# Designing a minibinder for a Leotiomycetes LCCL domain-containing protein

A phenylalanine, set beside a tryptophan on a helix, is the landmark of this site on an LCCL domain-containing protein from Leotiomycetes.

Target sequence, possibly a single domain of the protein: MAAGPEVTLKDLGGDWVMNKTLSDDTDAVLALQGIGWFTRKAISLATVTLHVKQYIDENQIPHIDIDQTATGGLKGTSEYRTLDWVVRTHEDHLFGKLAAQSRFCTLEQVAEIDDDAFLRDGWLEGEEENSGPDGQRHVQNSAVNEEKGWTAHQVWGFAIIDGKRYYTRRVVVKKGSEVLKIRLVYNFQGKK

Starting binder, 63 residues: MDDEKFLKGMVVLLNIYNDDYGKYPTSVEEFRKEYYKRYGEDDSLSDEELEEVFEMFIEEYKQ

Here is the predicted structure of the unmutated complex.
């Protein structure tokens, strides 16, 4: 379902389901990222749920930890993000070895890293969206897979789609001369 | 083929592949045993359906 104004990036805690109708098709992006046909087909048949836990650690650094599960028992992945803009390496069965970093951010900070207008379009930017330590209204993530040769940059925020407020991600994936851009939209299922 | 049945077969193969460092059943018989272990024989895909899923997996991963 759509998310009420009380749900912001200040606390994404709870369950979120990808809205396949409002989201762009992920198949081409997954293929560019080196994921084989059989795996992509299984993903397309499954319903993906994000189980989000958000907290501030003892050093006052925000964390957003996401465990992804899928229907049918398909093995999911995890996104454990420390929002301090420090590059960390991790590896998972789907995307392989990644070097990634995350932070709360403004759209100006997004443009400093990647000035593609797709990443800055369509967001709610009112004061009610203030969520980071200094009132930032977005989260950005930058990931590099050197072995497969792609980069992914994504921005999180809330947007009005068909008159309703949704948690969304705008993602740009690049490999060589190929650039693919998708919007992902999530339905809020409730707090845990 | 029913999408639910297709996904059930695919999950067995993909989970083994991802958990065992790229190892996978090398025959339909091995795949069928793993499928039955997960779902039981009375909730099984037909032999023809299992064979179809297995051949599609092998086509992708034998390259």

That phenylalanine, target F38, meets helices 1 and 3 of the binder. Helix 1 also reaches the target's L45, H93 and glycine-rich loop from T71 to K75. Every structure and binding outcome here is a computed prediction, not a measurement.

Each variant is made from the incumbent, the best design so far, and compared with it. Mutations carry forward only when a variant becomes the incumbent.

## Variant 1: F6→L/Y61→F

Problem: What does F6→L/Y61→F, in helices 1 and 3, do to binding?

Solution: Predicted binding is improved, and this variant becomes the incumbent. Leucine at 6 keeps the contact with target L45 but gives up K41. F61 still rests on target F38, without tyrosine's hydrogen bond to T39, while binder E60 gains a hydrogen bond to the F38 backbone. Neither mutation can be credited alone.

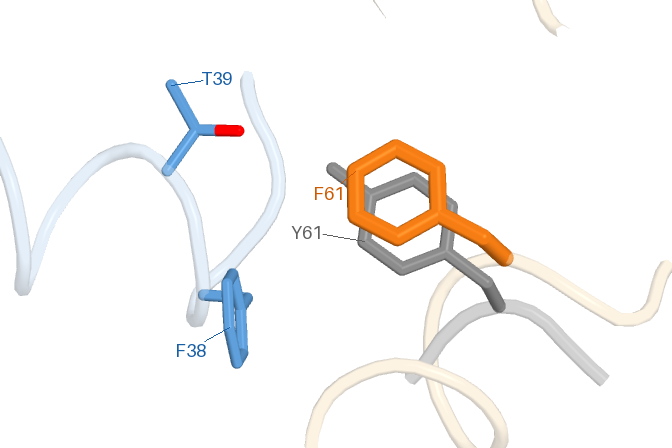
Y61→F beside target F38 and T39, with the old side chain gray, the new one orange and target residues blue. In every panel, a dashed line is a polar contact in that particular model; some don't hold up in repeat predictions, and the text doesn't count them.

## Variant 2: N18→R

Problem: How does N18→R, in helix 1, fare?

Solution: The variant is predicted to bind far worse. N18 lies against target H93, whereas the arginine variant cannot be placed reliably. A long, positive side chain may be awkward near target K75 in this design.

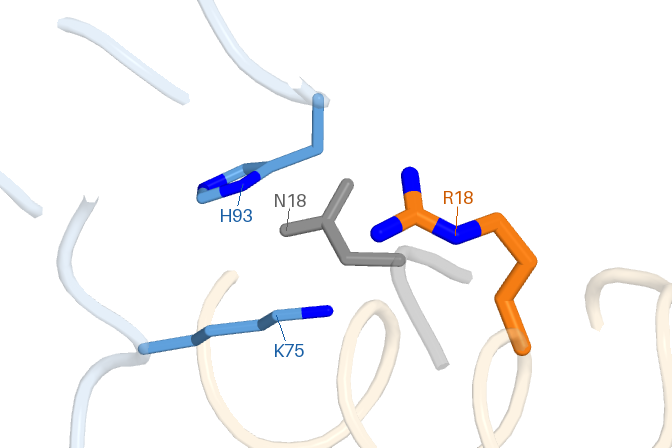
N18→R near target K75 and H93, with the variant overlaid on the incumbent's pose.

## Variant 3: M56→L

Problem: What follows from M56→L, in helix 3?

Solution: Predicted binding is essentially unchanged, so M56 stays. Both side chains lean on target W37 and F38, suggesting that either hydrophobic shape suits these rings.

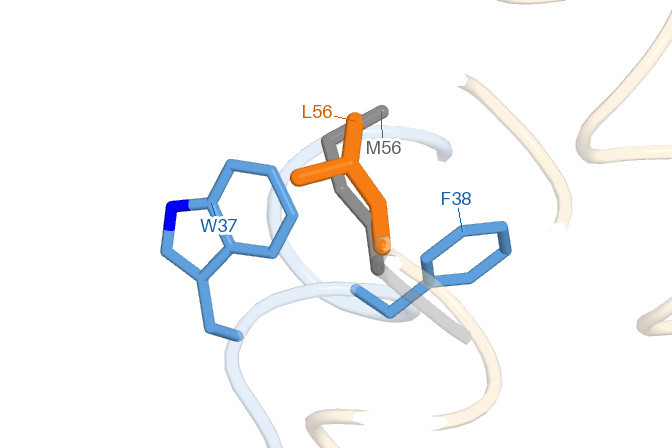
M56→L beside target W37 and F38.

## Variant 4: F57→R/F61→L

Problem: How does the design respond to F57→R/F61→L, in helix 3?

Solution: It is expected to be a much weaker binder. Both phenylalanines contact target F38 in the incumbent, and the variant has no dependable bound arrangement. Putting a charge in this aromatic cluster is plausibly costly, though the leucine may contribute.

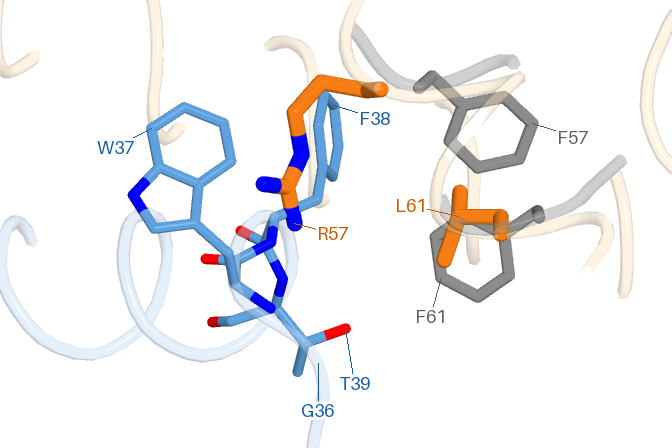
F57→R/F61→L near target G36, W37, F38 and T39, overlaid on the incumbent's pose.

## Variant 5: D3→V

Problem: What is the effect of D3→V, early in helix 1?

Solution: Predicted binding is sharply reduced. Aspartate and valine both touch target L45, so the contacts do not explain it. One possibility is that aspartate better stabilizes the start of the helix.

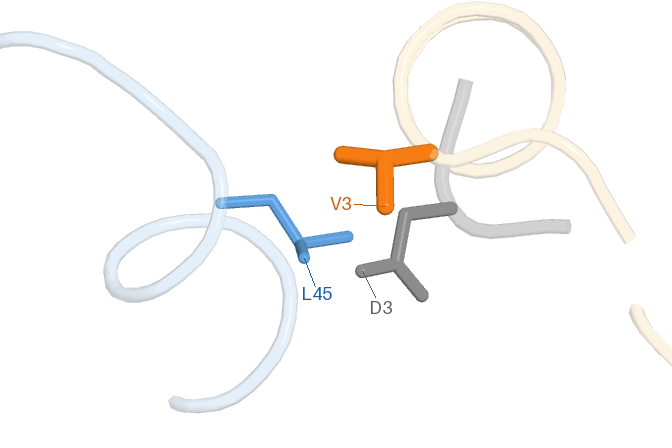
D3→V beside target L45.

## Variant 6: L14→F/E60→D

Problem: Where does L14→F/E60→D, in helices 1 and 3, leave the design?

Solution: It is predicted to bind much worse. D60 keeps the glutamate's contacts, but position 14 shifts from target F38 to T39 and L74. Binder N18 leaves target H93, and binder D19 loses its salt bridge to target K75. The ring may displace helix 1, although neither mutation is tested alone.

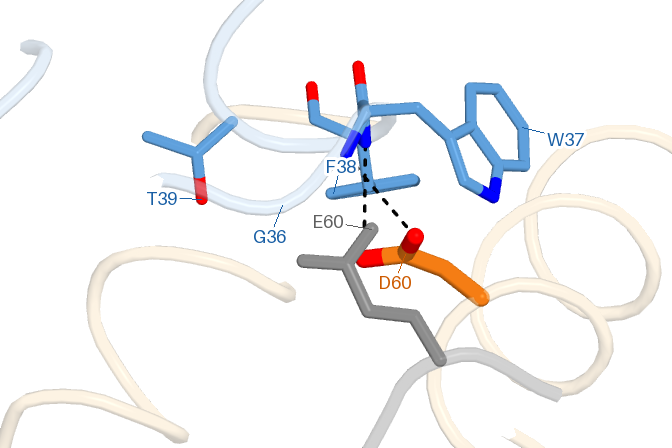
E60→D beside target G36, W37, F38 and T39.

## Variant 7: L14→W/N15→Y

Problem: What comes of L14→W/N15→Y, in helix 1?

Solution: A far weaker binder is expected. Position 14 trades target F38 for L74. Y15 only grazes L74 and lacks asparagine's hydrogen bond to the target G73 backbone, and binder D19 loses its salt bridge. Together, the rings may be too bulky for this loop.

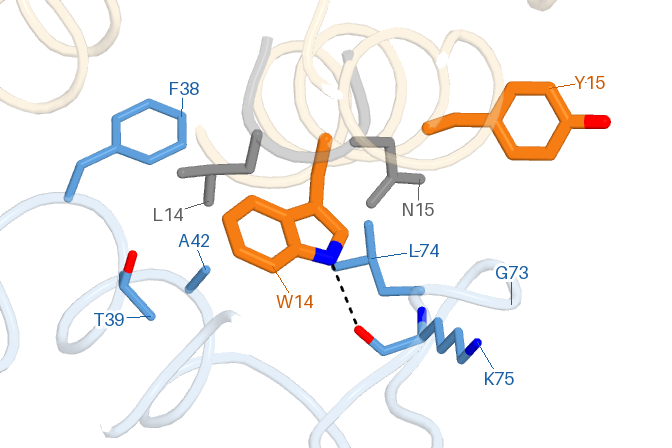
L14→W/N15→Y among target F38, T39, A42, G73, L74 and K75.

## Variant 8: V11→A

Problem: How does V11→A, in helix 1, compare with the incumbent?

Solution: It is predicted to bind far better and becomes the incumbent. Valine touches target G72, G73 and L74, while alanine touches only L74. Binder L7 now reaches target L74, and binder N15 settles against target K75. The smaller, helix-favoring residue probably lets its neighbors fit the loop more closely.

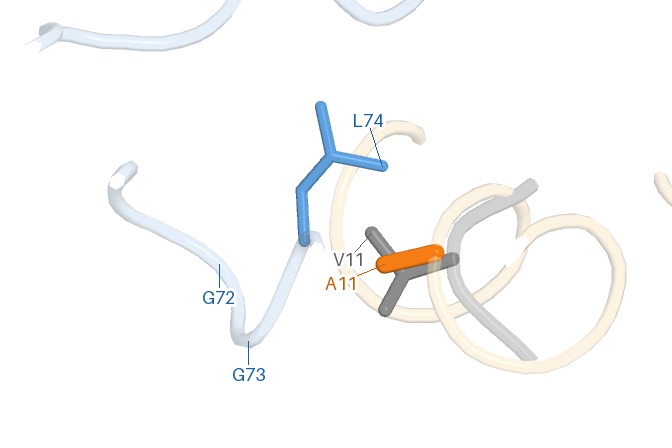
V11→A beside target G72, G73 and L74.

## Variant 9: N18→R/Y35→H

Problem: What happens with N18→R/Y35→H, in helices 1 and 2?

Solution: Predicted binding is greatly reduced. In the incumbent, N18 meets target H93 and binder Y35 has no lasting target contact. The variant's placement is too uncertain to read new contacts.

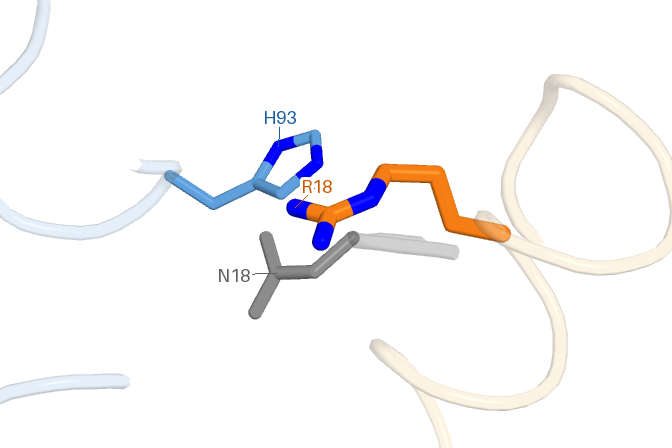
N18→R near target H93, with the variant overlaid on the incumbent's pose.

## Variant 10: N18→R

Problem: What does N18→R do alone, now that the binder carries A11?

Solution: This too is expected to be a much weaker binder. With the asparagine facing target H93 replaced, no reliable complex emerges. Y35→H is therefore not needed for such a loss.

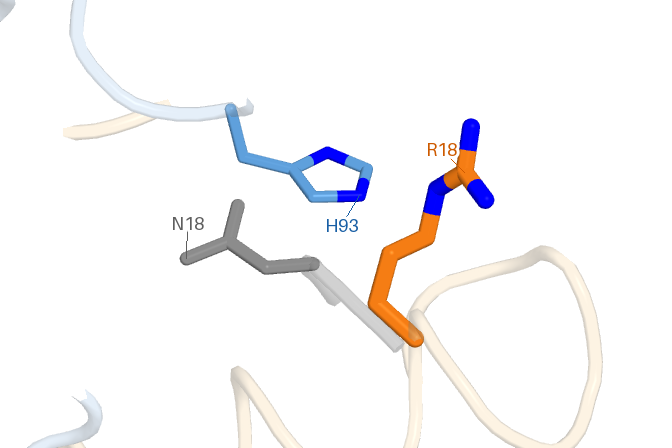
N18→R superimposed on the incumbent's pose beside target H93.

## Variant 11: N18→R/F31→Y

Problem: How does N18→R/F31→Y, in helices 1 and 2, turn out?

Solution: Predicted binding is about the same, and the incumbent stays. Position 18 leaves target H93 and brings its positive charge close to target K75, and binder D19 loses its salt bridge. Binder L7, K8 and A11 gain contacts with target T71, G72 and G73, respectively. F31→Y apparently offsets the arginine's cost, but how is unclear, since neither residue at 31 steadily touches the target.

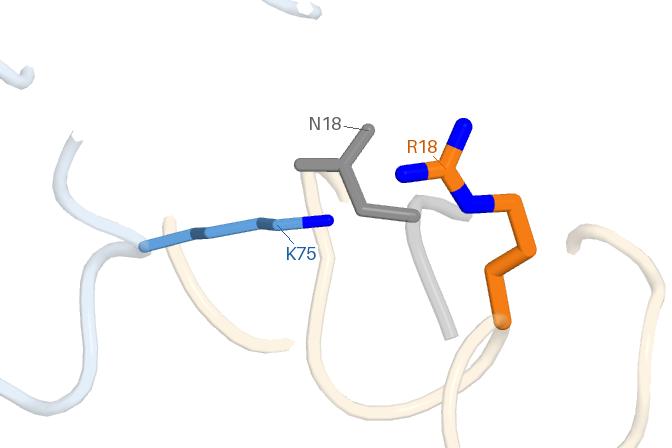
N18→R near target K75, with the incumbent overlaid on the variant's pose.

## Variant 12: F57→Y/F61→I

Problem: What results from F57→Y/F61→I, in helix 3?

Solution: The variant is predicted to bind worse. Y57 stays on target F38 and binder L13 joins it, but I61 loses that contact, and binder N15 no longer rests against target K75. The missing ring at 61 may matter, as may the added hydroxyl at 57.

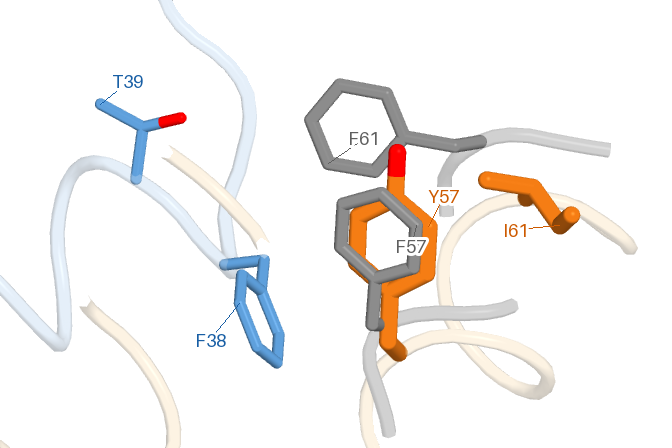
F57→Y/F61→I beside target F38 and T39.

## Variant 13: K8→R

Problem: How does K8→R, in helix 1, affect binding?

Solution: The variant is predicted to bind about as well, so K8 stays. Lysine skims target G72, while arginine contacts it more fully and binder Y39 gains a hydrogen bond to its backbone. Added contacts need not improve predicted binding.

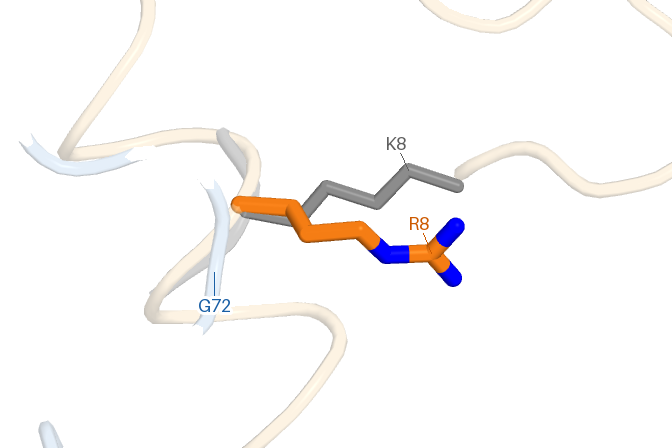
K8→R beside target G72.

## Variant 14: N18→R/E59→A

Problem: What is the outcome of N18→R/E59→A, in helices 1 and 3?

Solution: Predicted binding is strongly reduced. In the incumbent, N18 meets target H93 and E59 only brushes target W37. The variant cannot be positioned with confidence, much as with the arginine alone.

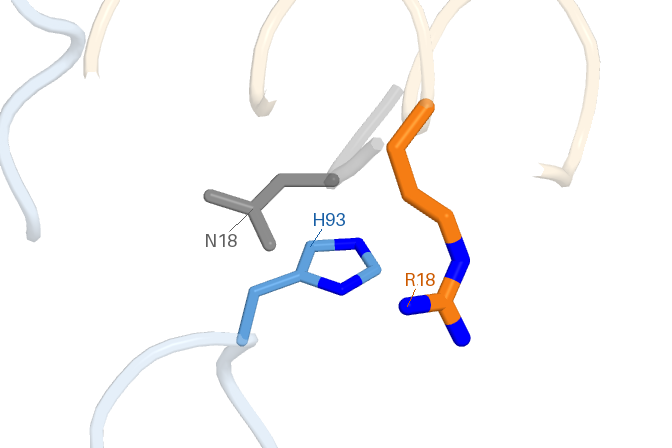
N18→R near target H93, with the variant set on the incumbent's pose.

## Variant 15: N15→W/D19→E

Problem: How does N15→W/D19→E, in helix 1, fare?

Solution: A weaker binder is expected. E19 preserves the salt bridge to target K75. W15 still touches K75 but loses asparagine's hydrogen bonds to the G73 and K75 backbone, and binder L14 parts from target L74. Losing those bonds is a plausible cause, though the mutations are not separated.

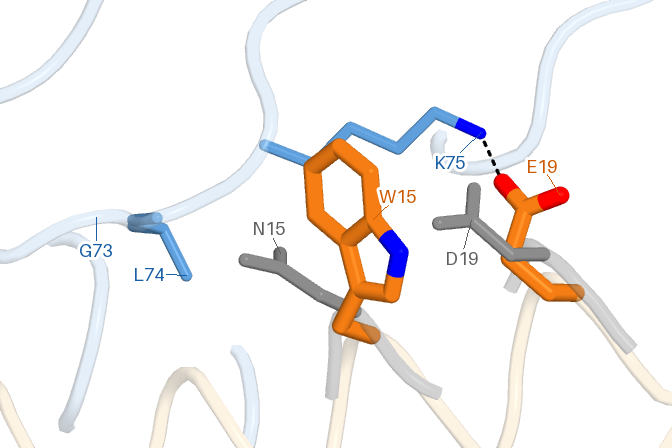
N15→W/D19→E beside target G73, L74 and K75.

## Variant 16: F57→M

Problem: What does F57→M, in helix 3, do?

Solution: Predicted binding is reduced. Methionine keeps the contact with target F38, which binder L13 also reaches, but binder N15 and D19 lose their hold on target K75. Replacing a rigid ring with a flexible chain may alter how the whole binder sits.

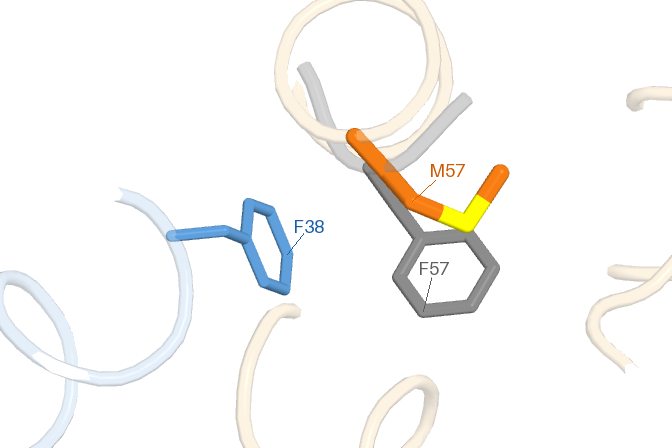
F57→M beside target F38.

## Variant 17: V53→I

Problem: What follows from V53→I, in helix 3?

Solution: Predicted binding is effectively unchanged, and V53 stays. Either residue only grazes target F38, so the extra carbon probably has little to engage.

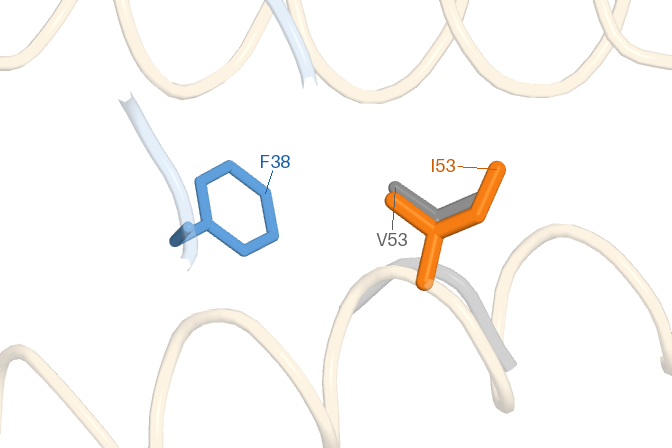
V53→I beside target F38.

## Variant 18: L14→V

Problem: How does L14→V, in helix 1, compare?

Solution: It is expected to be a similarly strong binder, and L14 stays. Valine keeps leucine's contacts with target F38, T39 and L74, suggesting that a smaller aliphatic residue suffices. Elsewhere, binder L13 gains contact with F38, while binder L7 and E60 shed some contacts.

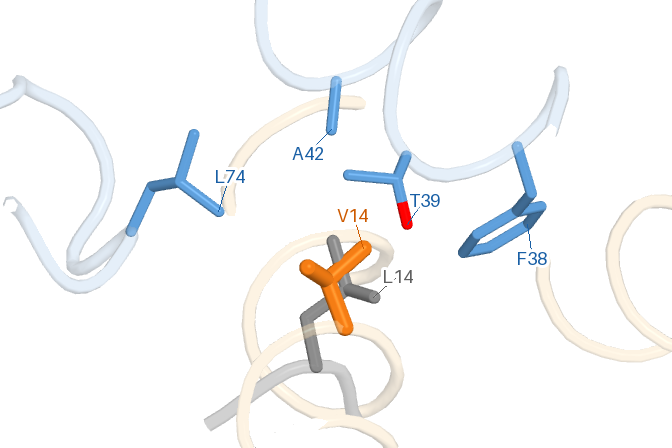
L14→V among target F38, T39, A42 and L74.

## The final design: F6→L/V11→A/Y61→F

Variant 8 is the best overall. It is predicted to bind far better than the starting design, and its interface is modelled with confidence.

Final sequence: MDDEKLLKGMAVLLNIYNDDYGKYPTSVEEFRKEYYKRYGEDDSLSDEELEEVFEMFIEEFKQ

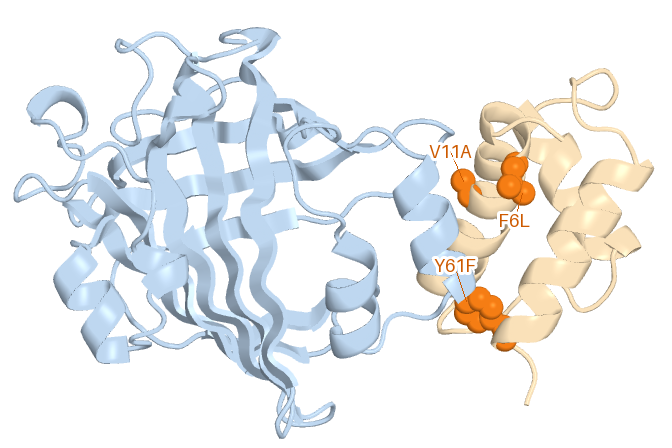
The final complex, with the target pale blue, the binder pale orange and the side chains of F6→L/V11→A/Y61→F as orange spheres.

## What this target wants

The predictions favor a hydrophobic cradle for target F38, built from binder M10, L14, M56, F57 and F61, with E60 hydrogen bonding to the target backbone at W37 and F38. Phenylalanines at 57 and 61 are the best pairing tried, while 56 accepts leucine and 14 accepts valine.

Along the target's glycine-rich loop, they favor a small alanine at binder position 11, leucine at 7 against target L74, asparagine at 15 for backbone hydrogen bonds, and an acidic residue at 19 facing target K75. Binder D3, L6 and L7 cover target L45, and binder N18 meets target H93.

They disfavor valine at binder position 3, methionine at 57, and arginine at 18 unless F31→Y accompanies it. Aromatic residues at 14 and 15 also look best avoided, although that evidence comes only from paired mutations.